How do you get a nanobody to grip a site that mixes oily side chains with exposed backbone and charged groups? That is the problem on this target, the polyketide synthase CurG from Streptomycetaceae, where helices, strands and loops all contribute to the surface. Nothing here comes from a binding experiment: the structures and outcomes are all predictions.

The target sequence: MHHALIVARIARSPAQDIAGVFAASDPGELRHLVGVTQRSLFQFGDVYMHFIEAGAGPGPRIAKVTGHPEFVDISRKLEAYVSPYDPQTWRSPRDAMGRCFYHWERD

The starting nanobody: QWQLVESGGGLVQAGGSLRLSCTASGFIFSDFPMGWYRQTAGNEREWVAFISTDGITYYADSVKGRFTISRDNAKNTVYLQMNSLKPEDTAVYYCAAISLFPPKISWGQGTPVTVSS

Predicted structure:
Amino acid sequence: MHHALIVARIARSPAQDIAGVFAASDPGELRHLVGVTQRSLFQFGDVYMHFIEAGAGPGPRIAKVTGHPEFVDISRKLEAYVSPYDPQTWRSPRDAMGRCFYHWERD
Amino acid sequence: QWQLVESGGGLVQAGGSLRLSCTASGFIFSDFPMGWYRQTAGNEREWVAFISTDGITYYADSVKGRFTISRDNAKNTVYLQMNSLKPEDTAVYYCAAISLFPPKISWGQGTPVTVSS
Repeated sequence: MHHALIVARIARSPAQDIAGVFAASDPGELRHLVGVTQRSLFQFGDVYMHFIEAGAGPGPRIAKVTGHPEFVDISRKLEAYVSPYDPQTWRSPRDAMGRCFYHWERD
Repeated sequence: QWQLVESGGGLVQAGGSLRLSCTASGFIFSDFPMGWYRQTAGNEREWVAFISTDGITYYADSVKGRFTISRDNAKNTVYLQMNSLKPEDTAVYYCAAISLFPPKISWGQGTPVTVSS
């Protein structure tokens, strides 16, 4: 299993609106093409945290999401609520990913 | 600064062809899906074509078979080849870089295309 944590800022707290966008998309083709098996969205103050678990496919696939029209539609809808954590240093989706520095799991 | 600069727009006869280019700077171009939108006066921007980081393409039904999107990561450039142009293709065409991580769409300034009958 591959994991990613995307970290950004949330300008307002419209959690239900954000959840609705993913709830509409996650049953569909885009989630299948990317290989996501779990998605969780967290907010703490003005920090947005998006946790993804994906199957045995390459981890880089999550960082290089396809140009599927549904993916673009999600981005368009969410950019009103969420923005890069540090816009001055953000040059790639990889710059928004949390560094995992400890992992434990039961077999 | 992120920049997206379109070129190649202009006036063309119906049935003709035109190639748009969009050159990007200020970000890692190969890490972003790219797209083209178009807009007519009084309407919202409409999706035309997208290309993934791996080169997989998607098209709006109104342009399938006539338009081709491509990218050259070495040149930080995305292209739109427009064939069999119709007067209804008249619009301002915008290049876009798209991200979900976090959500953001970055737009170019637009390049006008006019298709005369």

Numbering runs sequentially along each chain and follows no antibody scheme. Every swap is in the binder, and each design is compared with the running best, initially the starting nanobody.

The first design changes phenylalanine 32 to tyrosine in CDR1, where the ring lies against the target's Trp90, Arg91, Ser92 and Pro93. In silico, this should lower affinity. The variant cannot be placed reliably on the target, so I can only infer that the snug surroundings leave little room for an added hydroxyl. Phe32 stays.

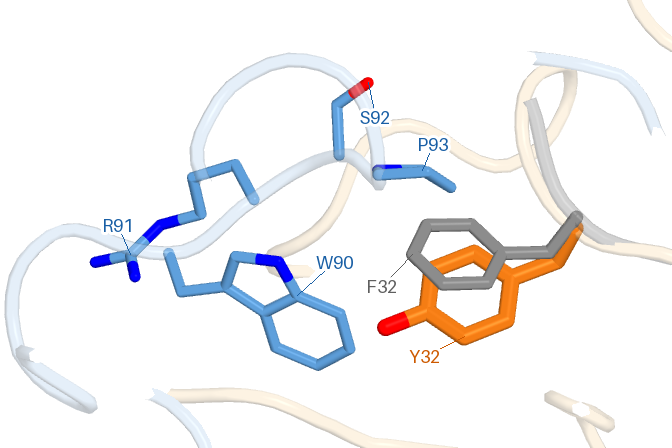
Phenylalanine 32 to tyrosine, laid onto the earlier pose, with the old side chain gray, the new one orange, and target residues Trp90 to Pro93 blue. Throughout, dashed lines are the polar contacts of just the one model drawn; the text goes by what most predictions agree on, which may be fewer bonds.

Next is tyrosine 58 to arginine in CDR2, replacing a ring that covers the target's Gly67, His68 and Pro69. The predicted result is essentially unaltered binding. Arginine keeps only the His68 contact, while binder Phe27 picks up target Arg91. The ring's broader coverage seems dispensable, but with no gain, Tyr58 stays.

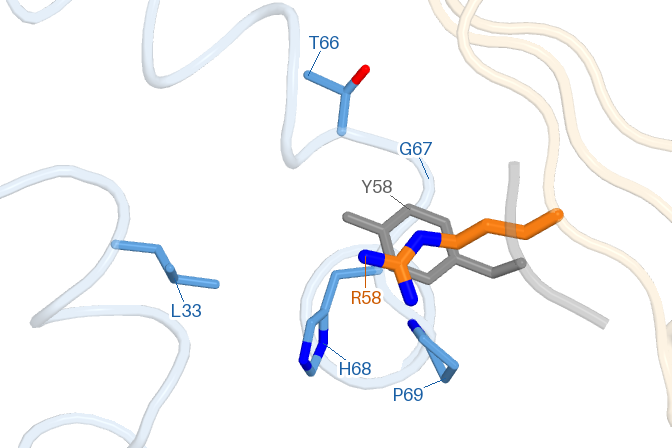
Tyrosine 58 to arginine, beside target Gly67, His68 and Pro69.

Threonine 53 to isoleucine alters a CDR2 residue that has no steady contact in the running best. The modelled verdict is probably a neutral change. Isoleucine reaches target Ala63 and binder Ser52 hydrogen bonds to that residue's backbone, while binder Pro103 loses target Glu79. These small shifts may cancel out, and the swap is not kept.

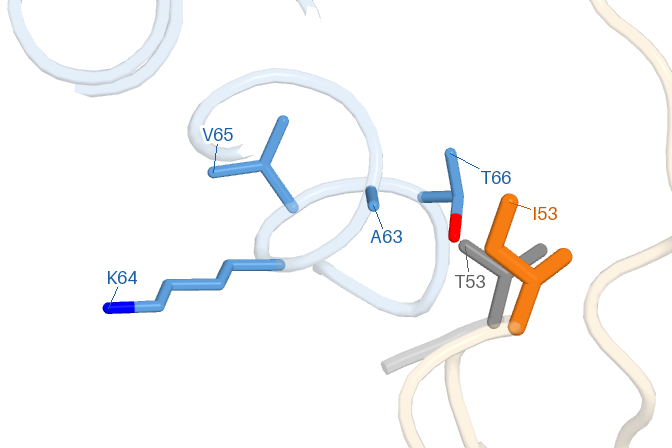
Threonine 53 to isoleucine, near target residues Ala63 to Thr66.

Now two swaps come together: isoleucine 28 to threonine in CDR1 and phenylalanine 50 to alanine in CDR2. Ile28 touches target Arg91 and Ser92 and pairs backbones with Arg91, while Phe50 covers target Gly67, Pro69 and Val72. By computation, the pair should raise affinity.

Thr28 keeps the backbone pairing and adds a side-chain hydrogen bond to the Arg91 backbone, whereas Ala50 reaches only Gly67. Binder Phe27 also meets Arg91, and binder Ser52 engages target Ala63 and Lys64. A hydroxyl beside exposed backbone is a plausible benefit, but this design cannot separate the two swaps. Both enter the running best.

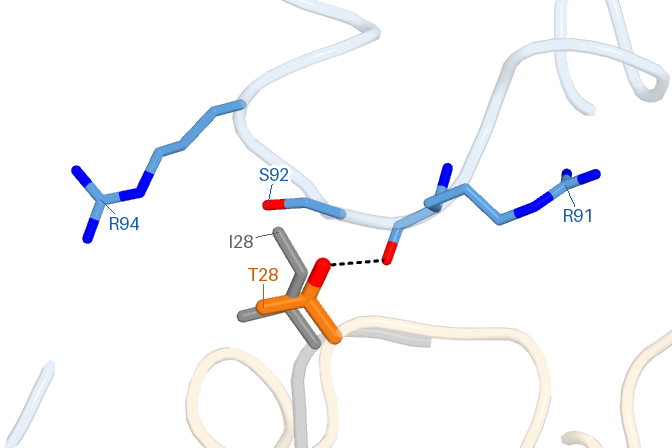
Isoleucine 28 to threonine, with target Arg91, Ser92 and Arg94.

Phenylalanine 32 to aspartate replaces the ring lying along target residues Trp90 to Pro93. What this produces in the prediction is far weaker binding, with no trustworthy pose. Aspartate presumably gives up the nonpolar packing and brings a charge that is costly to bury. Taken with the tyrosine result, that suggests a preference for a plain hydrophobic ring, and Phe32 remains.

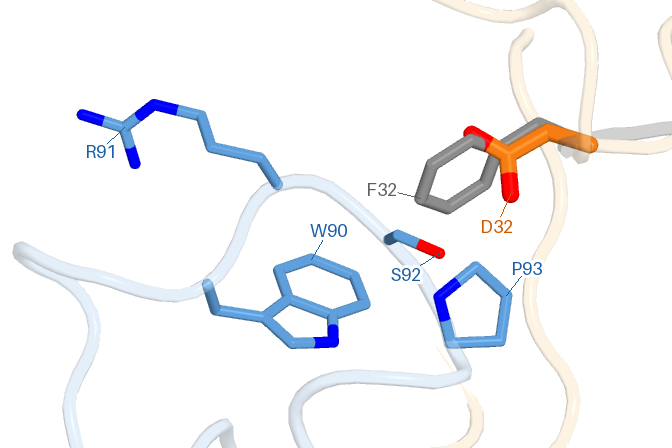
Phenylalanine 32 to aspartate, laid onto the earlier pose beside target residues Trp90 to Pro93.

Next door in CDR1, proline 33 to alanine changes a residue resting on target Thr66. The computed reading is probably a better binder. Alanine still touches Thr66, and now binder Thr53 packs against and hydrogen bonds to it too, while binder Ser52 bonds to the backbone of target Lys64. Binder Leu100 loses target Ser75. My inference is that removing the proline ring lets CDR2 settle closer. Ala33 joins the running best.

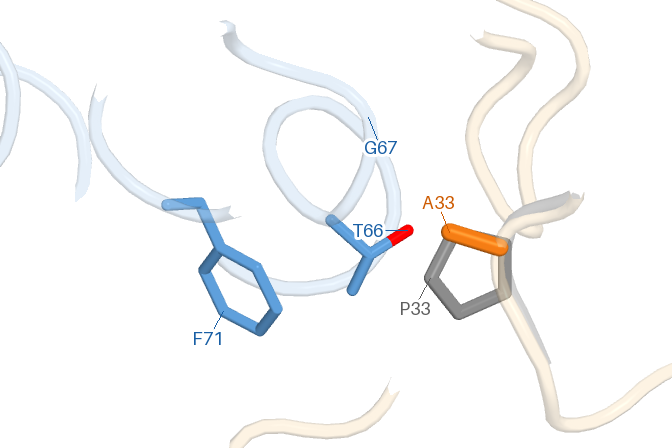
Proline 33 to alanine, with target Thr66, Gly67 and Phe71.

In CDR3, proline 103 to methionine replaces a ring nestled against target Ser75, Leu78 and Val82. In silico, affinity should fall. Methionine reaches target Phe22 and Ile74 but leaves Val82, and binder Ile105 loses both its packing and its backbone hydrogen bond to target Glu79. Proline probably holds the loop in a shape worth more than the extra reach, and it stays.

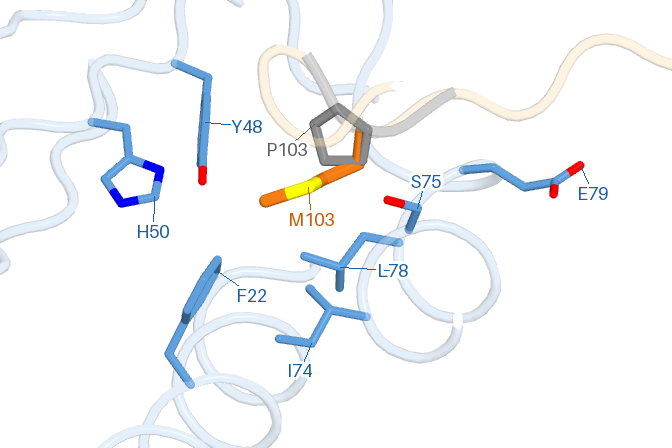
Proline 103 to methionine, among target Phe22, Ile74, Ser75, Leu78 and Glu79.

Another design pairs phenylalanine 27 to glutamine with alanine 33 to glutamate. These CDR1 residues touch target Arg91 and Thr66, respectively. The expected result is much weaker binding, and no dependable pose emerges. Crowding a carboxylate against Thr66 could be responsible, as could losing the ring on Arg91, so neither swap can be blamed alone. Both are dropped.

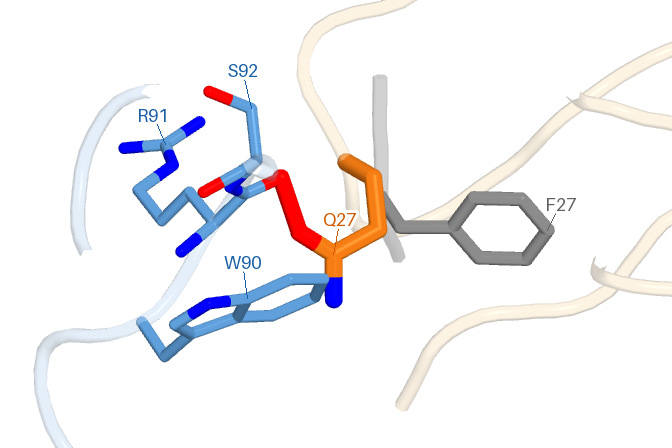
Phenylalanine 27 to glutamine, near target Trp90, Arg91 and Ser92.

Phenylalanine 27 to leucine comes with serine 52 to phenylalanine. Phe27 leans on target Arg91, while Ser52 in CDR2 bonds to the backbone of target Ala63 and Lys64 and touches Lys64 and Thr66. The prediction reads as probably neutral.

The binder nevertheless shifts. Leu27 meets target Trp90, and Phe52 lies on target Ile62, Ala63 and Thr66. In the binder's framework, Tyr37 bonds to the Thr66 backbone and Trp47 moves from target Pro69 to Thr66 and Gly67. The new contacts seem to offset the lost hydrogen bonds without surpassing them, and neither swap is kept.

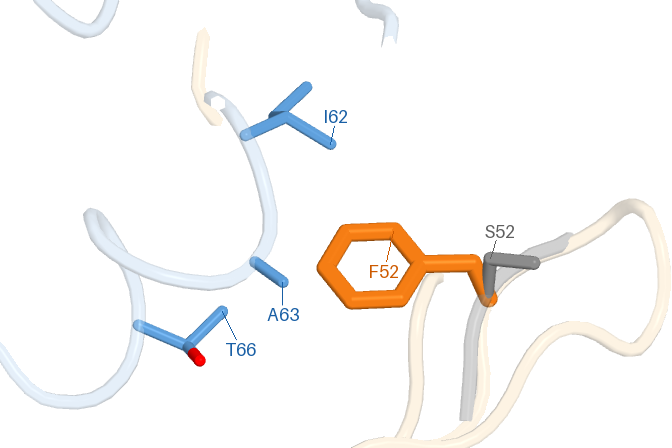
Serine 52 to phenylalanine, with the old binder laid onto the new pose beside target Ile62, Ala63 and Thr66.

Serine 52 to histidine, on its own, replaces the same hydroxyl that bonds to target Ala63 and Lys64. Computationally, this should lower affinity. The pose shifts again, with similar framework contacts, but histidine touches only target Ile62, and binder Phe32 and Ala33 lose target Arg91 and Thr66, respectively. Here the lost bonds apparently go without enough compensating packing. Ser52 stays.

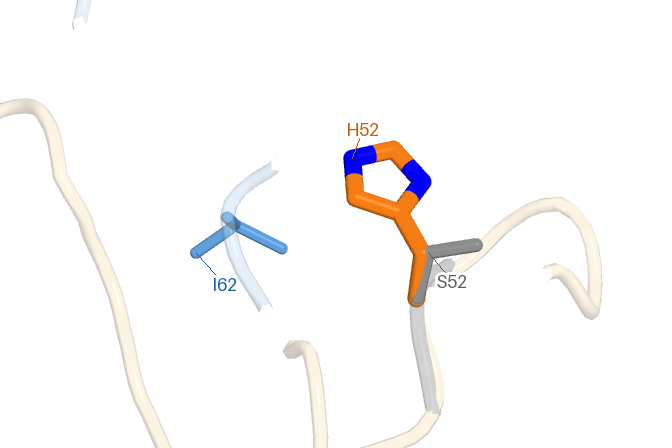
Serine 52 to histidine, with the old binder laid onto the new pose beside target Ile62.

Threonine 53 to phenylalanine changes a residue that now hydrogen bonds to target Thr66 and the Ala63 backbone. What the swap produces is weaker predicted binding. The ring contacts both residues and the main-chain bond to Thr66 survives, but the hydroxyl's bonds vanish, and binder Ser52 and Asp54 also lose bonds to target backbone. Isoleucine was probably tolerated earlier because Thr53 had no such network then. Thr53 stays.

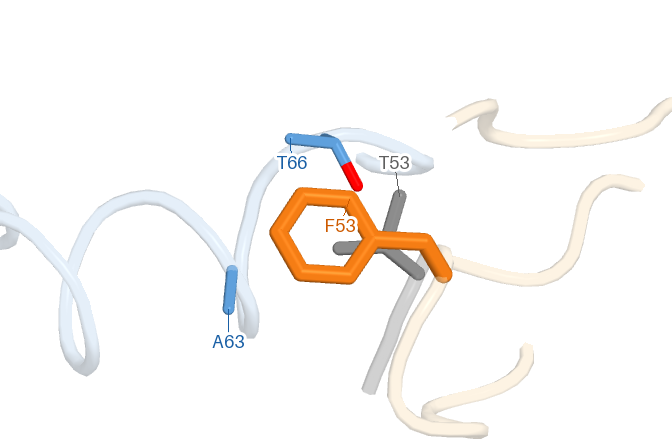
Threonine 53 to phenylalanine, against target Ala63 and Thr66.

Serine 52 to threonine adds just a methyl group to the side chain that bonds to target Ala63 and Lys64. The modelled verdict is probably a worse binder. Thr52 merely touches Lys64, and binder Thr53 loses its bonds to target Ala63 and Thr66. The branch likely spoils the local geometry, so having a hydroxyl is not enough. The running best keeps serine.

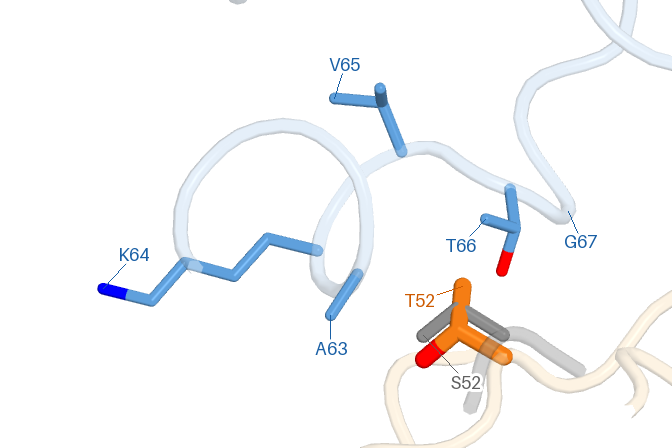
Serine 52 to threonine, along target residues Ala63 to Gly67.

Back in CDR3, isoleucine 98 to asparagine is combined with leucine 100 to alanine. Ile98 touches target Val72, and Leu100 touches target Phe71 and Ile74. In silico, the pair should leave affinity about where it is. Asn98 retains Val72, Ala100 retains Phe71, and both hydrogen bond to target Ser75, the alanine through its backbone. Polar gains may balance the reduced packing. Neither swap carries forward.

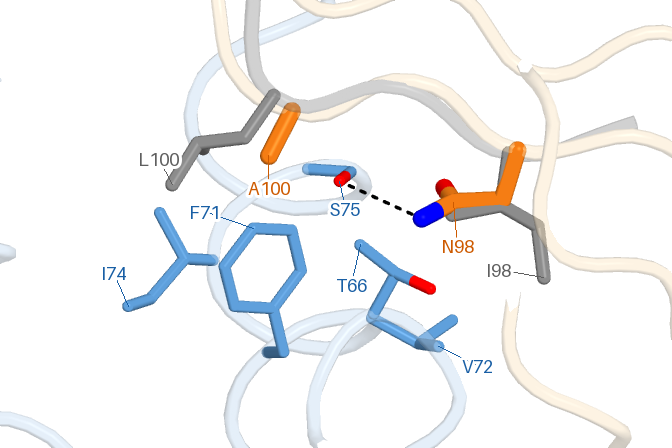
Isoleucine 98 to asparagine and leucine 100 to alanine, with target Phe71, Val72, Ile74 and Ser75.

Phenylalanine 27 to serine exchanges the ring on target Arg91 for a small polar group. The computed effect is weaker binding. Serine finds no lasting partner, binder Trp2 loses target Trp90, and binder Gly26 and Thr28 lose their backbone bonds to Arg91, despite some new contacts elsewhere. A bulky hydrophobe may brace this part of CDR1, which would also fit leucine's showing in the earlier pair. Phe27 stays.

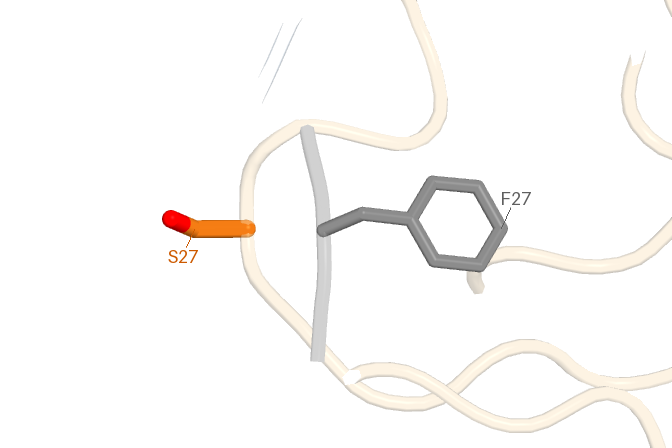
Phenylalanine 27 to serine, with the old binder laid onto the new pose and no target residue close enough to draw.

Isoleucine 98 to leucine moves a branch point in the side chain touching target Val72. As modelled, it is probably a neutral change. Leucine holds the same contact, with minor gains and losses elsewhere. Since asparagine also reaches Val72, the exact shape seems to matter little. Ile98 remains.

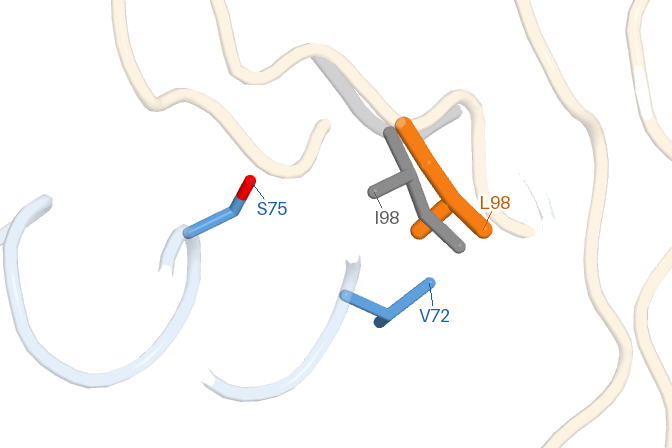
Isoleucine 98 to leucine, beside target Val72 and Ser75.

Aspartate 54 to glycine changes a CDR2 residue that touches target Ala63 and Lys64 and pairs backbones with Ala63. By computation, this should not appreciably alter affinity. Glycine loses the packing but keeps the backbone bond, which suggests that the main chain does the useful work here. The swap is not adopted.

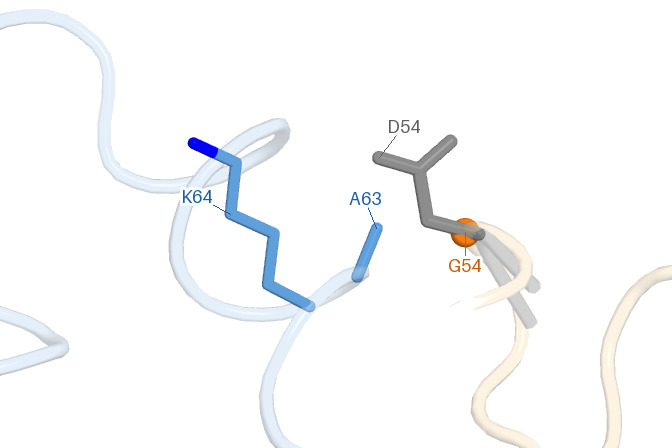
Aspartate 54 to glycine, next to target Ala63 and Lys64.

Alanine 50 to phenylalanine restores the starting residue where alanine touches only target Gly67. What this produces is tighter predicted binding. The ring again spans target Gly67, Pro69 and Val72, and binder Ser52 trades its bond to target Ala63 for bonds to the Thr66 and Gly67 backbone. Covering that nonpolar patch is the likely benefit. It also hints that Thr28 drove the earlier paired gain, although the background has since changed. Phe50 is kept.

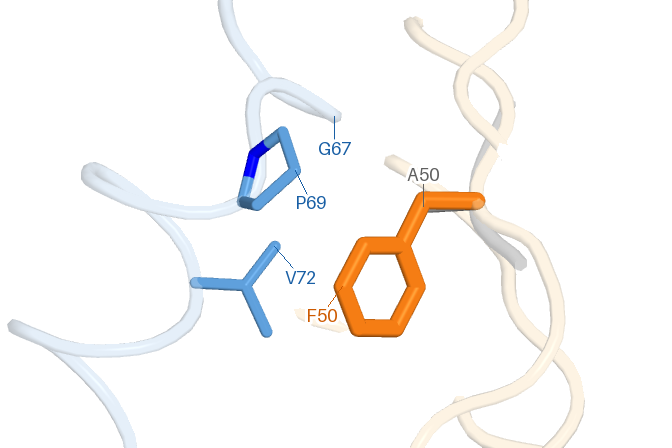
Alanine 50 to phenylalanine, over target Gly67, Pro69 and Val72.

That design is the overall best. It differs from the start only by isoleucine 28 to threonine and proline 33 to alanine, yet it is predicted to bind far better, with a confidently modelled interface.

Its sequence: QWQLVESGGGLVQAGGSLRLSCTASGFTFSDFAMGWYRQTAGNEREWVAFISTDGITYYADSVKGRFTISRDNAKNTVYLQMNSLKPEDTAVYYCAAISLFPPKISWGQGTPVTVSS

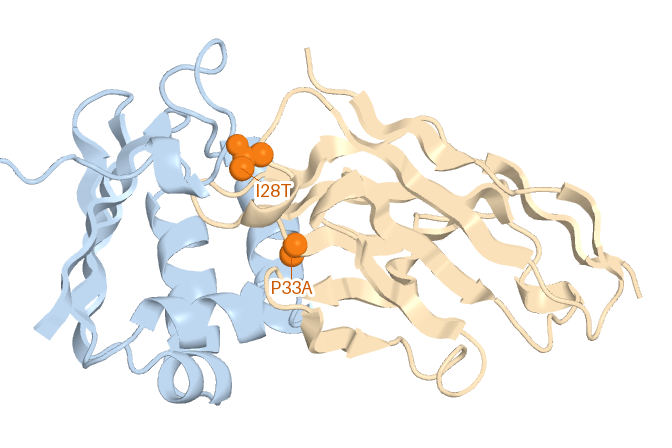
The whole final complex, with the target pale blue, the binder pale orange, and the side chains that differ from the start as orange spheres.

So what does this target want? Along its loop from Trp90 to Arg94, the predictions favor a binder with phenylalanine at 32, a bulky hydrophobe at 27 and probably threonine at 28 to bond to exposed backbone. Along target residues Ala63 to Gly67, they favor small side chains that fit closely: alanine at 33, serine at 52 and threonine at 53. Beside these, they favor phenylalanine at 50 to cover target Pro69 and Val72.

In CDR3, proline is favored over methionine at 103. Binder Phe101 and Pro102 reach the target's nonpolar strand residues, and Asp31 in CDR1 forms a salt bridge with target Arg94, though no swap tests these. Binder positions 54, 58, 98 and 100 look more forgiving. The predictions argue against polar groups at 32, a small polar residue at 27, histidine or threonine at 52, an aromatic ring at 53, and glutamine at 27 combined with glutamate at 33.